Q: The target is a DUF6318 domain-containing protein from Actinomyces: MDEQTPEGAIATAEYLLSLIPYISATGDLSLWQEHTEDSGCVFCQSVTDNTNSLHAQGGWEEIWNTNVTQSGYADPEQGYHYSRVDLVFDHDAVYRYDGSGSDPQVYEAQTQKMMTFALIYRDGQWLLGEAEVYEEDQ

The starting nanobody is: QVQLQESGGGLVQAGGSLRLSCAASGSNFSTYPVGWYRQAPGKEREFVAAIFLADITRYADSVKGRFTISRDNAKNTVYLQMNSLKPEDTAVYYCAVRGIRKLEQDYWGQGTQVTVSS

Backbone model:
Amino acid sequence: MDEQTPEGAIATAEYLLSLIPYISATGDLSLWQEHTEDSGCVFCQSVTDNTNSLHAQGGWEEIWNTNVTQSGYADPEQGYHYSRVDLVFDHDAVYRYDGSGSDPQVYEAQTQKMMTFALIYRDGQWLLGEAEVYEEDQ
Amino acid sequence: QVQLQESGGGLVQAGGSLRLSCAASGSNFSTYPVGWYRQAPGKEREFVAAIFLADITRYADSVKGRFTISRDNAKNTVYLQMNSLKPEDTAVYYCAVRGIRKLEQDYWGQGTQVTVSS
């Protein structure tokens, strides 16, 4: 959703989350890059580097699904420029093929994972400035 | 500028309870994600609990079921209720507002000592 509203920001974060399996399966970063800032996003750079490295060696992931179960939004506080969206989601097991012909690396299905998205509204759309996967133990 | 102040620490016997408070000035604290962390002498600071947007909560495994994080909007304060305390819970407890990496500054309180005697 491209409206400058909390709901539009949440919808953008959900869309970005849904793109991660697509990127890993196809190597196609174009849709992701349409919704991210040009620079300054460490998470975005990591996605780009990991995707390009995997696909350059002939690897890929089987497509996997996410299911968002909770979401929250906050406007920027004074001195901050980005809105914050937190998403809680489940995801399926991830099967990653490294391109060697070996059996896939399997990453177990997860429940109640959380990601935080820093989003800024610019030129009629929300753009990702940064994201983090929340790690419960640290 | 956000400033955080912890209170409610002290000496308590094993099995006892304490309630820590984290009060903020300079922003509407009740709509902002807040975490509790602790550091025992000679150890690294570790995560304890957090309250996020829409009152989503997370707990370290070591405190789950014993500690409860909550928010009181009227007092602009976040609480950590600590029950069934153990000597291994002894530490300085810090509240923090954690910014997303590289884009936003972290804000930390000065800490409050919790000591659990056996």

A: Every structure and binding effect discussed here is computed rather than measured.

Q: Numbering each chain sequentially, what does R101L in the binder's CDR3 do?

A: It is predicted to bind more weakly. Arginine lies against target V42, E130 and E132, with hydrogen bonds to A131 and E132. Leucine touches target A118, E130 and A131 but makes neither bond, and the pose shifts. This acidic patch probably suits a positive hydrogen-bond donor, and R101 stays.

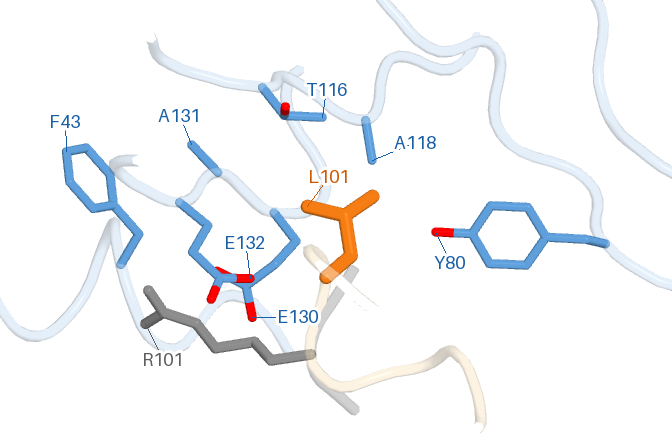
R101L, with the old side chain gray, the new one orange and target residues, including A118, E130, A131 and E132, blue. In every panel, a dashed line is a polar contact in that particular model; the discussion ignores those that don't recur across predictions.

Q: What about P33R in CDR1?

A: Predicted affinity is about the same, so proline stays. It rests on target R84, whereas arginine forms a salt bridge with target E132 but brings its positive charge close to R84. Attraction and repulsion may cancel.

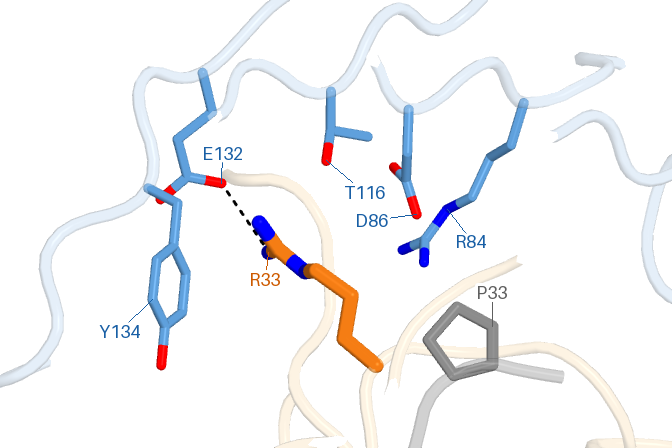
P33R beside target R84, D86 and E132.

Q: How does Q105P in CDR3 fare?

A: The calculation favors it, and this variant becomes the current lead. Glutamine's backbone hydrogen bond to target Y80 gives way to proline packing against that residue. Proline often sits well on aromatic rings, and its restricted backbone may also steady the loop.

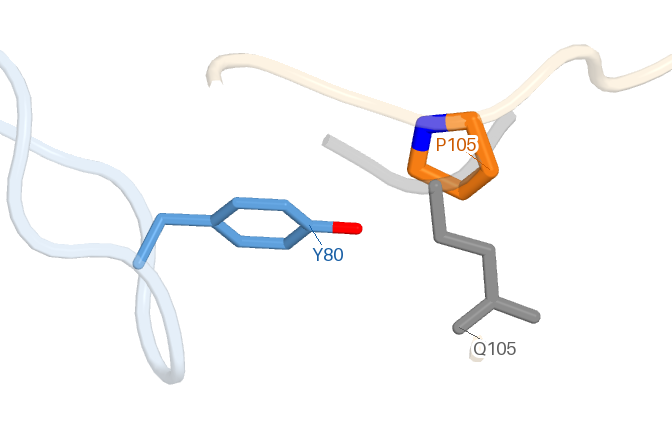
Q105P next to target Y80.

Q: With P105 in place, what comes of Y32R in CDR1?

A: Predicted affinity falls sharply, and the mutation is dropped. Tyrosine lies against target E77, and arginine adds a salt bridge there. However, the pose shifts, and CDR3 loses contacts with target V42, Y82 and E132. The new charge pair seems unable to repay that disruption.

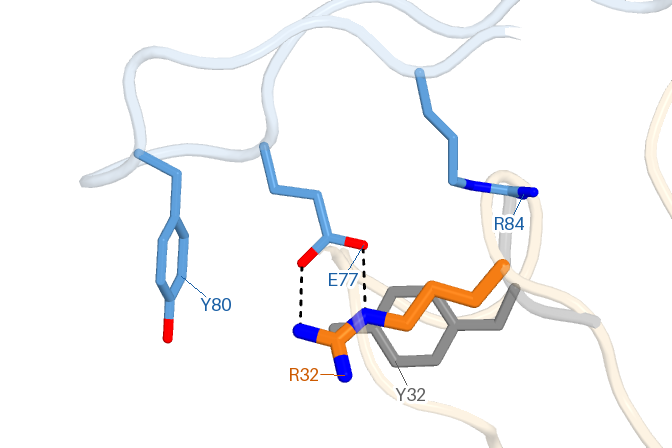
Y32R with target E77, Y80 and R84.

Q: And L103Y in CDR3?

A: This variant is a poorer predicted binder, so leucine remains. Tyrosine gives up leucine's contact with target Y82, instead meeting E77, S83 and R84 and hydrogen bonding to the D75 backbone. The nonpolar fit against Y82 may be worth more than these polar additions.

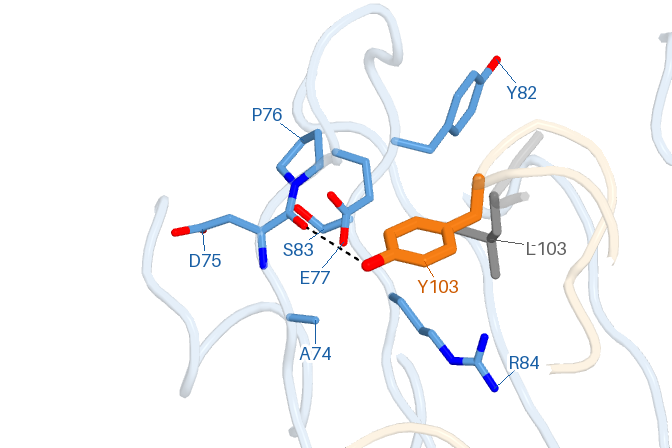
L103Y among target D75, E77, Y82 and R84.

Q: What happens with its neighbor, E104G?

A: It is expected to help, and joins Q105P in the current lead. Glutamate only grazes target Y80 and R84, and glycine scarcely reaches E77 and Y80. Elsewhere, binder Y32 and Y107 gain hydrogen bonds to target E77, while binder R101 trades packing on target E130 for a bond to the G40 backbone. Removing a negative charge near an acidic surface, or freeing the backbone, may let surrounding residues settle.

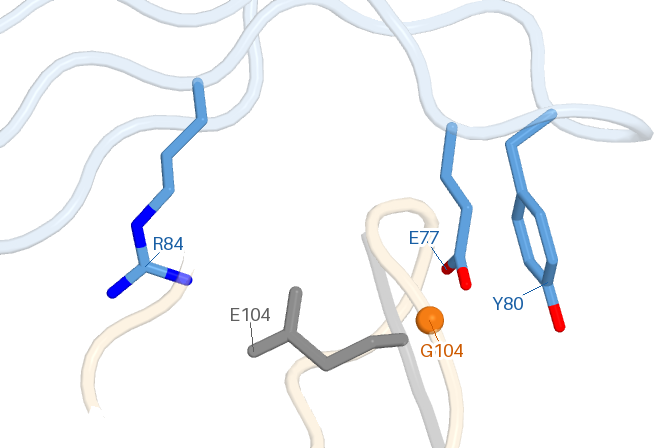
E104G near target E77, Y80 and R84.

Q: What is the effect of T31N in CDR1?

A: The prediction hardly moves, and threonine is kept. Asparagine sits against target A74, which threonine only brushes, but binder Y107 loses its hydrogen bond to target E77, possibly offsetting the gain.

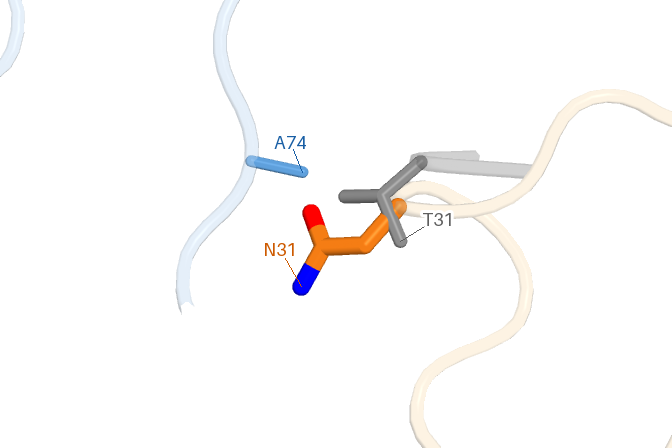
T31N beside target A74.

Q: How about R58K in CDR2?

A: It comes out level in the calculation, so arginine stays. Arginine contacts target Q112 and hydrogen bonds to its backbone; lysine instead forms a salt bridge with target E136. Either long, positive side chain apparently finds a useful partner here.

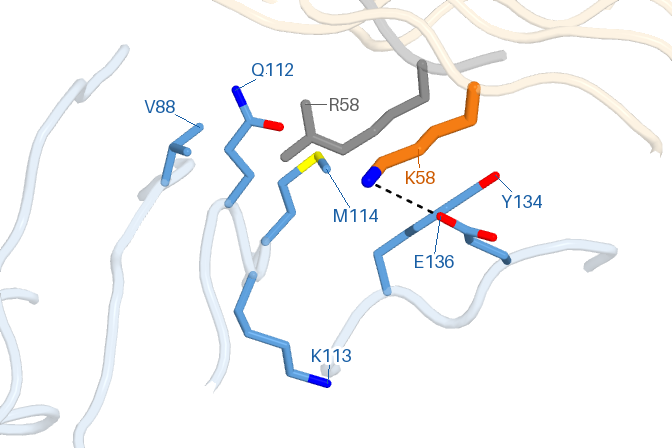
R58K with target Q112, Y134 and E136.

Q: And A54G, also in CDR2?

A: This variant is predicted to bind more tightly and becomes the current lead. Alanine just skims target S71, as glycine does Q70, so direct contact explains little. The surrounding packing rearranges: binder P33 moves from target R84 to M114, binder F52 from target Y134 to V88, and binder Y32 reaches target R84. Glycine's flexibility may allow a better overall seating.

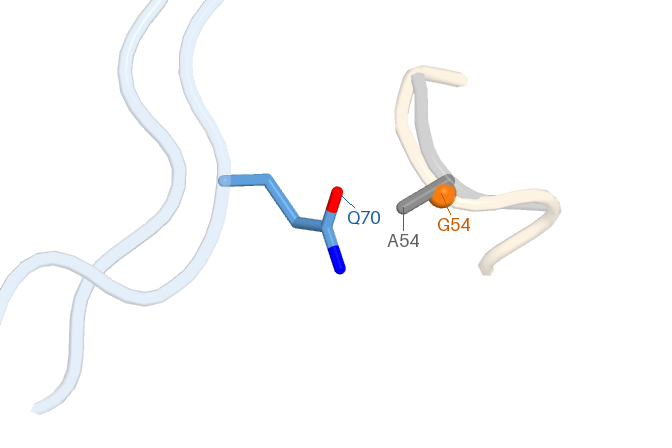
A54G near target Q70, with the old binder laid onto the new pose.

Q: What does A50S in CDR2 do on that background?

A: Predicted binding is essentially unchanged, and alanine remains. Serine hydrogen bonds to target Y134, which alanine hardly reaches, while binder P33 loses contact with target M114. A hydroxyl must shed water to make such a bond, so the net benefit may be negligible.

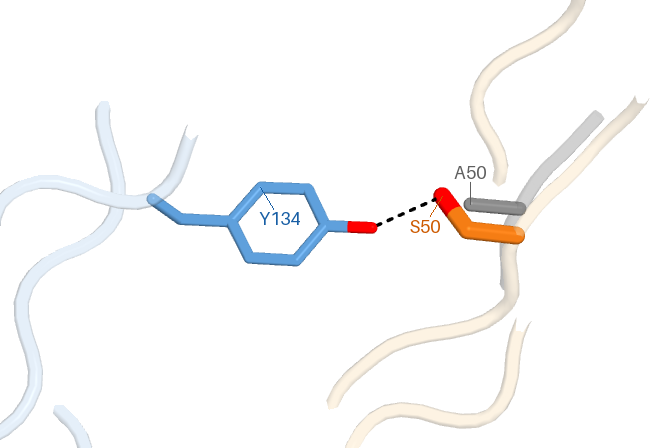
A50S next to target Y134.

Q: How does R58Q compare with the current lead?

A: It is disfavored by the calculation and set aside. In the current lead, arginine both hydrogen bonds to the target Q112 backbone and forms a salt bridge with E136. Glutamine still touches E136 but makes neither interaction. Since lysine is tolerated, the missing positive charge is a likely cause.

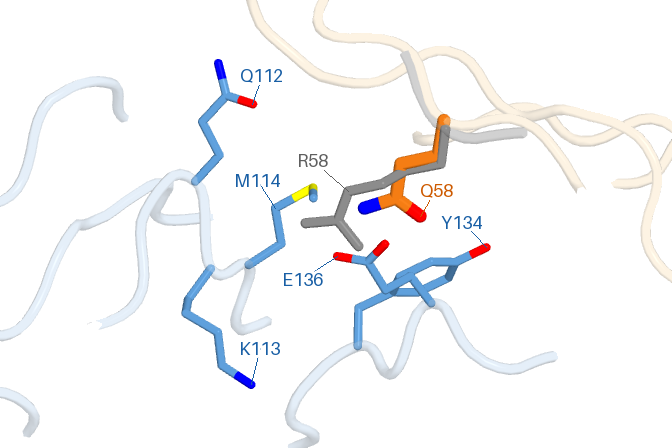
R58Q with target Q112, M114 and E136.

Q: What about Y32W in CDR1?

A: That mutation is expected to hurt, so tyrosine stays. Tryptophan lies against target E77 and R84 but lacks tyrosine's hydrogen bond to E77. Taken with Y32R, this suggests that neither a ring nor a positive charge is enough, and that tyrosine's shape and hydroxyl fit the site.

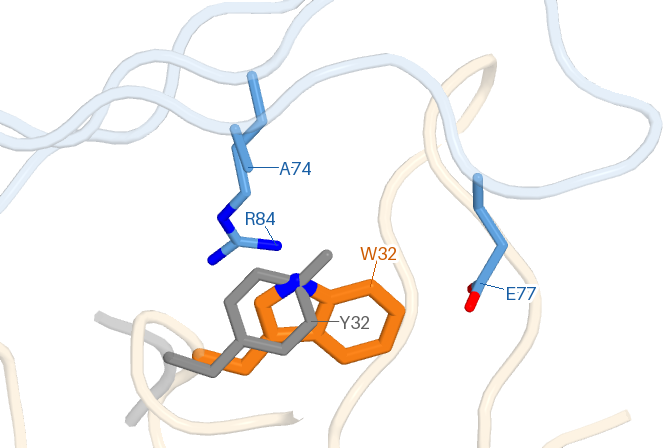
Y32W beside target A74, E77 and R84.

Q: What follows from R58A in CDR2?

A: The variant is a far poorer predicted binder, and R58 is retained. Alanine has no stable contact with the target, losing both Q112 and E136, and binder F47 also parts from target E136. New hydrogen bonds elsewhere, to target Q70 and Q138, do not compensate. The larger penalty than with glutamine suggests that reach matters as well as charge.

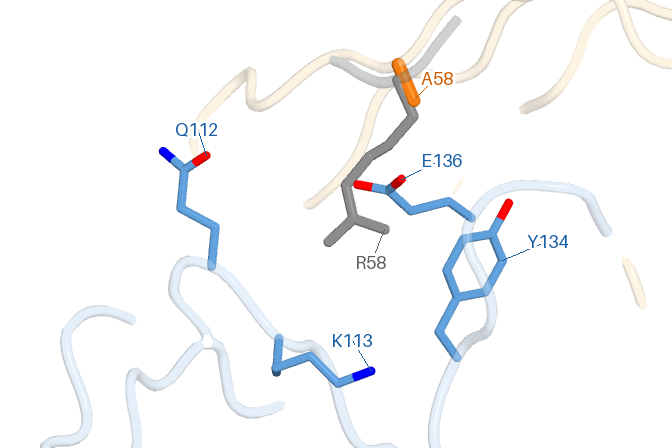
R58A with target Q112, Y134 and E136.

Q: And T31I in CDR1?

A: It makes no clear difference to predicted affinity and is not carried forward. Threonine touches target G72, and isoleucine extends along that strand to Y73 and A74. As with asparagine, more contact here seems to add little.

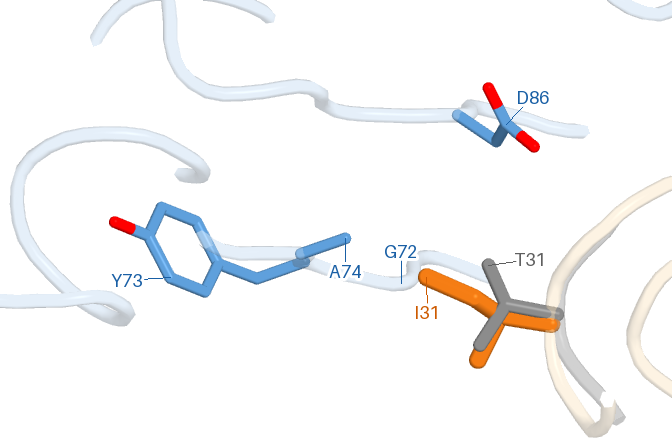
T31I along target G72, Y73 and A74.

Q: How does F52V in CDR2 turn out?

A: The calculation rates it about equal, so phenylalanine stays. The ring rests on target V88 and M114, while valine keeps M114 and exchanges V88 for Y134. A smaller hydrophobic side chain appears sufficient on this nonpolar patch.

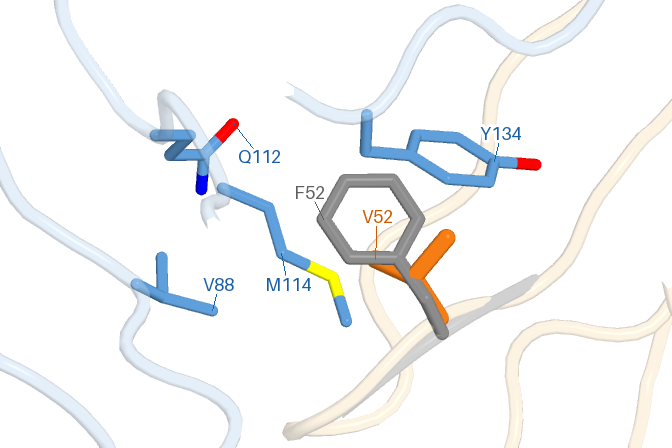
F52V among target V88, M114 and Y134.

Q: Which design is best overall?

A: The variant carrying A54G, E104G and Q105P is predicted to bind far more tightly than the start, with a confidently modelled interface. Its sequence is: QVQLQESGGGLVQAGGSLRLSCAASGSNFSTYPVGWYRQAPGKEREFVAAIFLGDITRYADSVKGRFTISRDNAKNTVYLQMNSLKPEDTAVYYCAVRGIRKLGPDYWGQGTQVTVSS

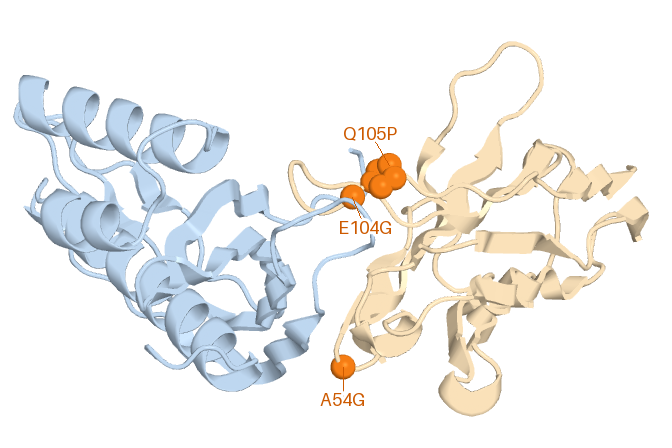
The final complex, with the target pale blue, the binder pale orange and the changes A54G, E104G and Q105P as orange spheres.

Q: What does this target want from a binder?

A: The predictions favor positive charges and hydrogen-bond donors facing its acidic residues. Binder position 58 needs a long, positive side chain near target E136, and position 32 prefers tyrosine, which joins binder Y107 in bonding to target E77. Binder R101 pairs with target E130, and binder K102 with target E37, though K102 and Y107 are untested by mutation.

Nonpolar contacts complete the modelled interface: binder L103 on target Y82, binder P105 on target Y80, and binder F52, L53 and I56 around target V88, with valine also acceptable at 52. Glycine is favored at binder positions 54 and 104, where the original side chains make little contact.

The calculations argue against removing the charge at binder 58, placing leucine at 101, arginine or tryptophan at 32, or tyrosine at 103. Added contacts at 31, 33 and 50 bring no predicted gain, so a new interaction is best judged alongside whatever it displaces.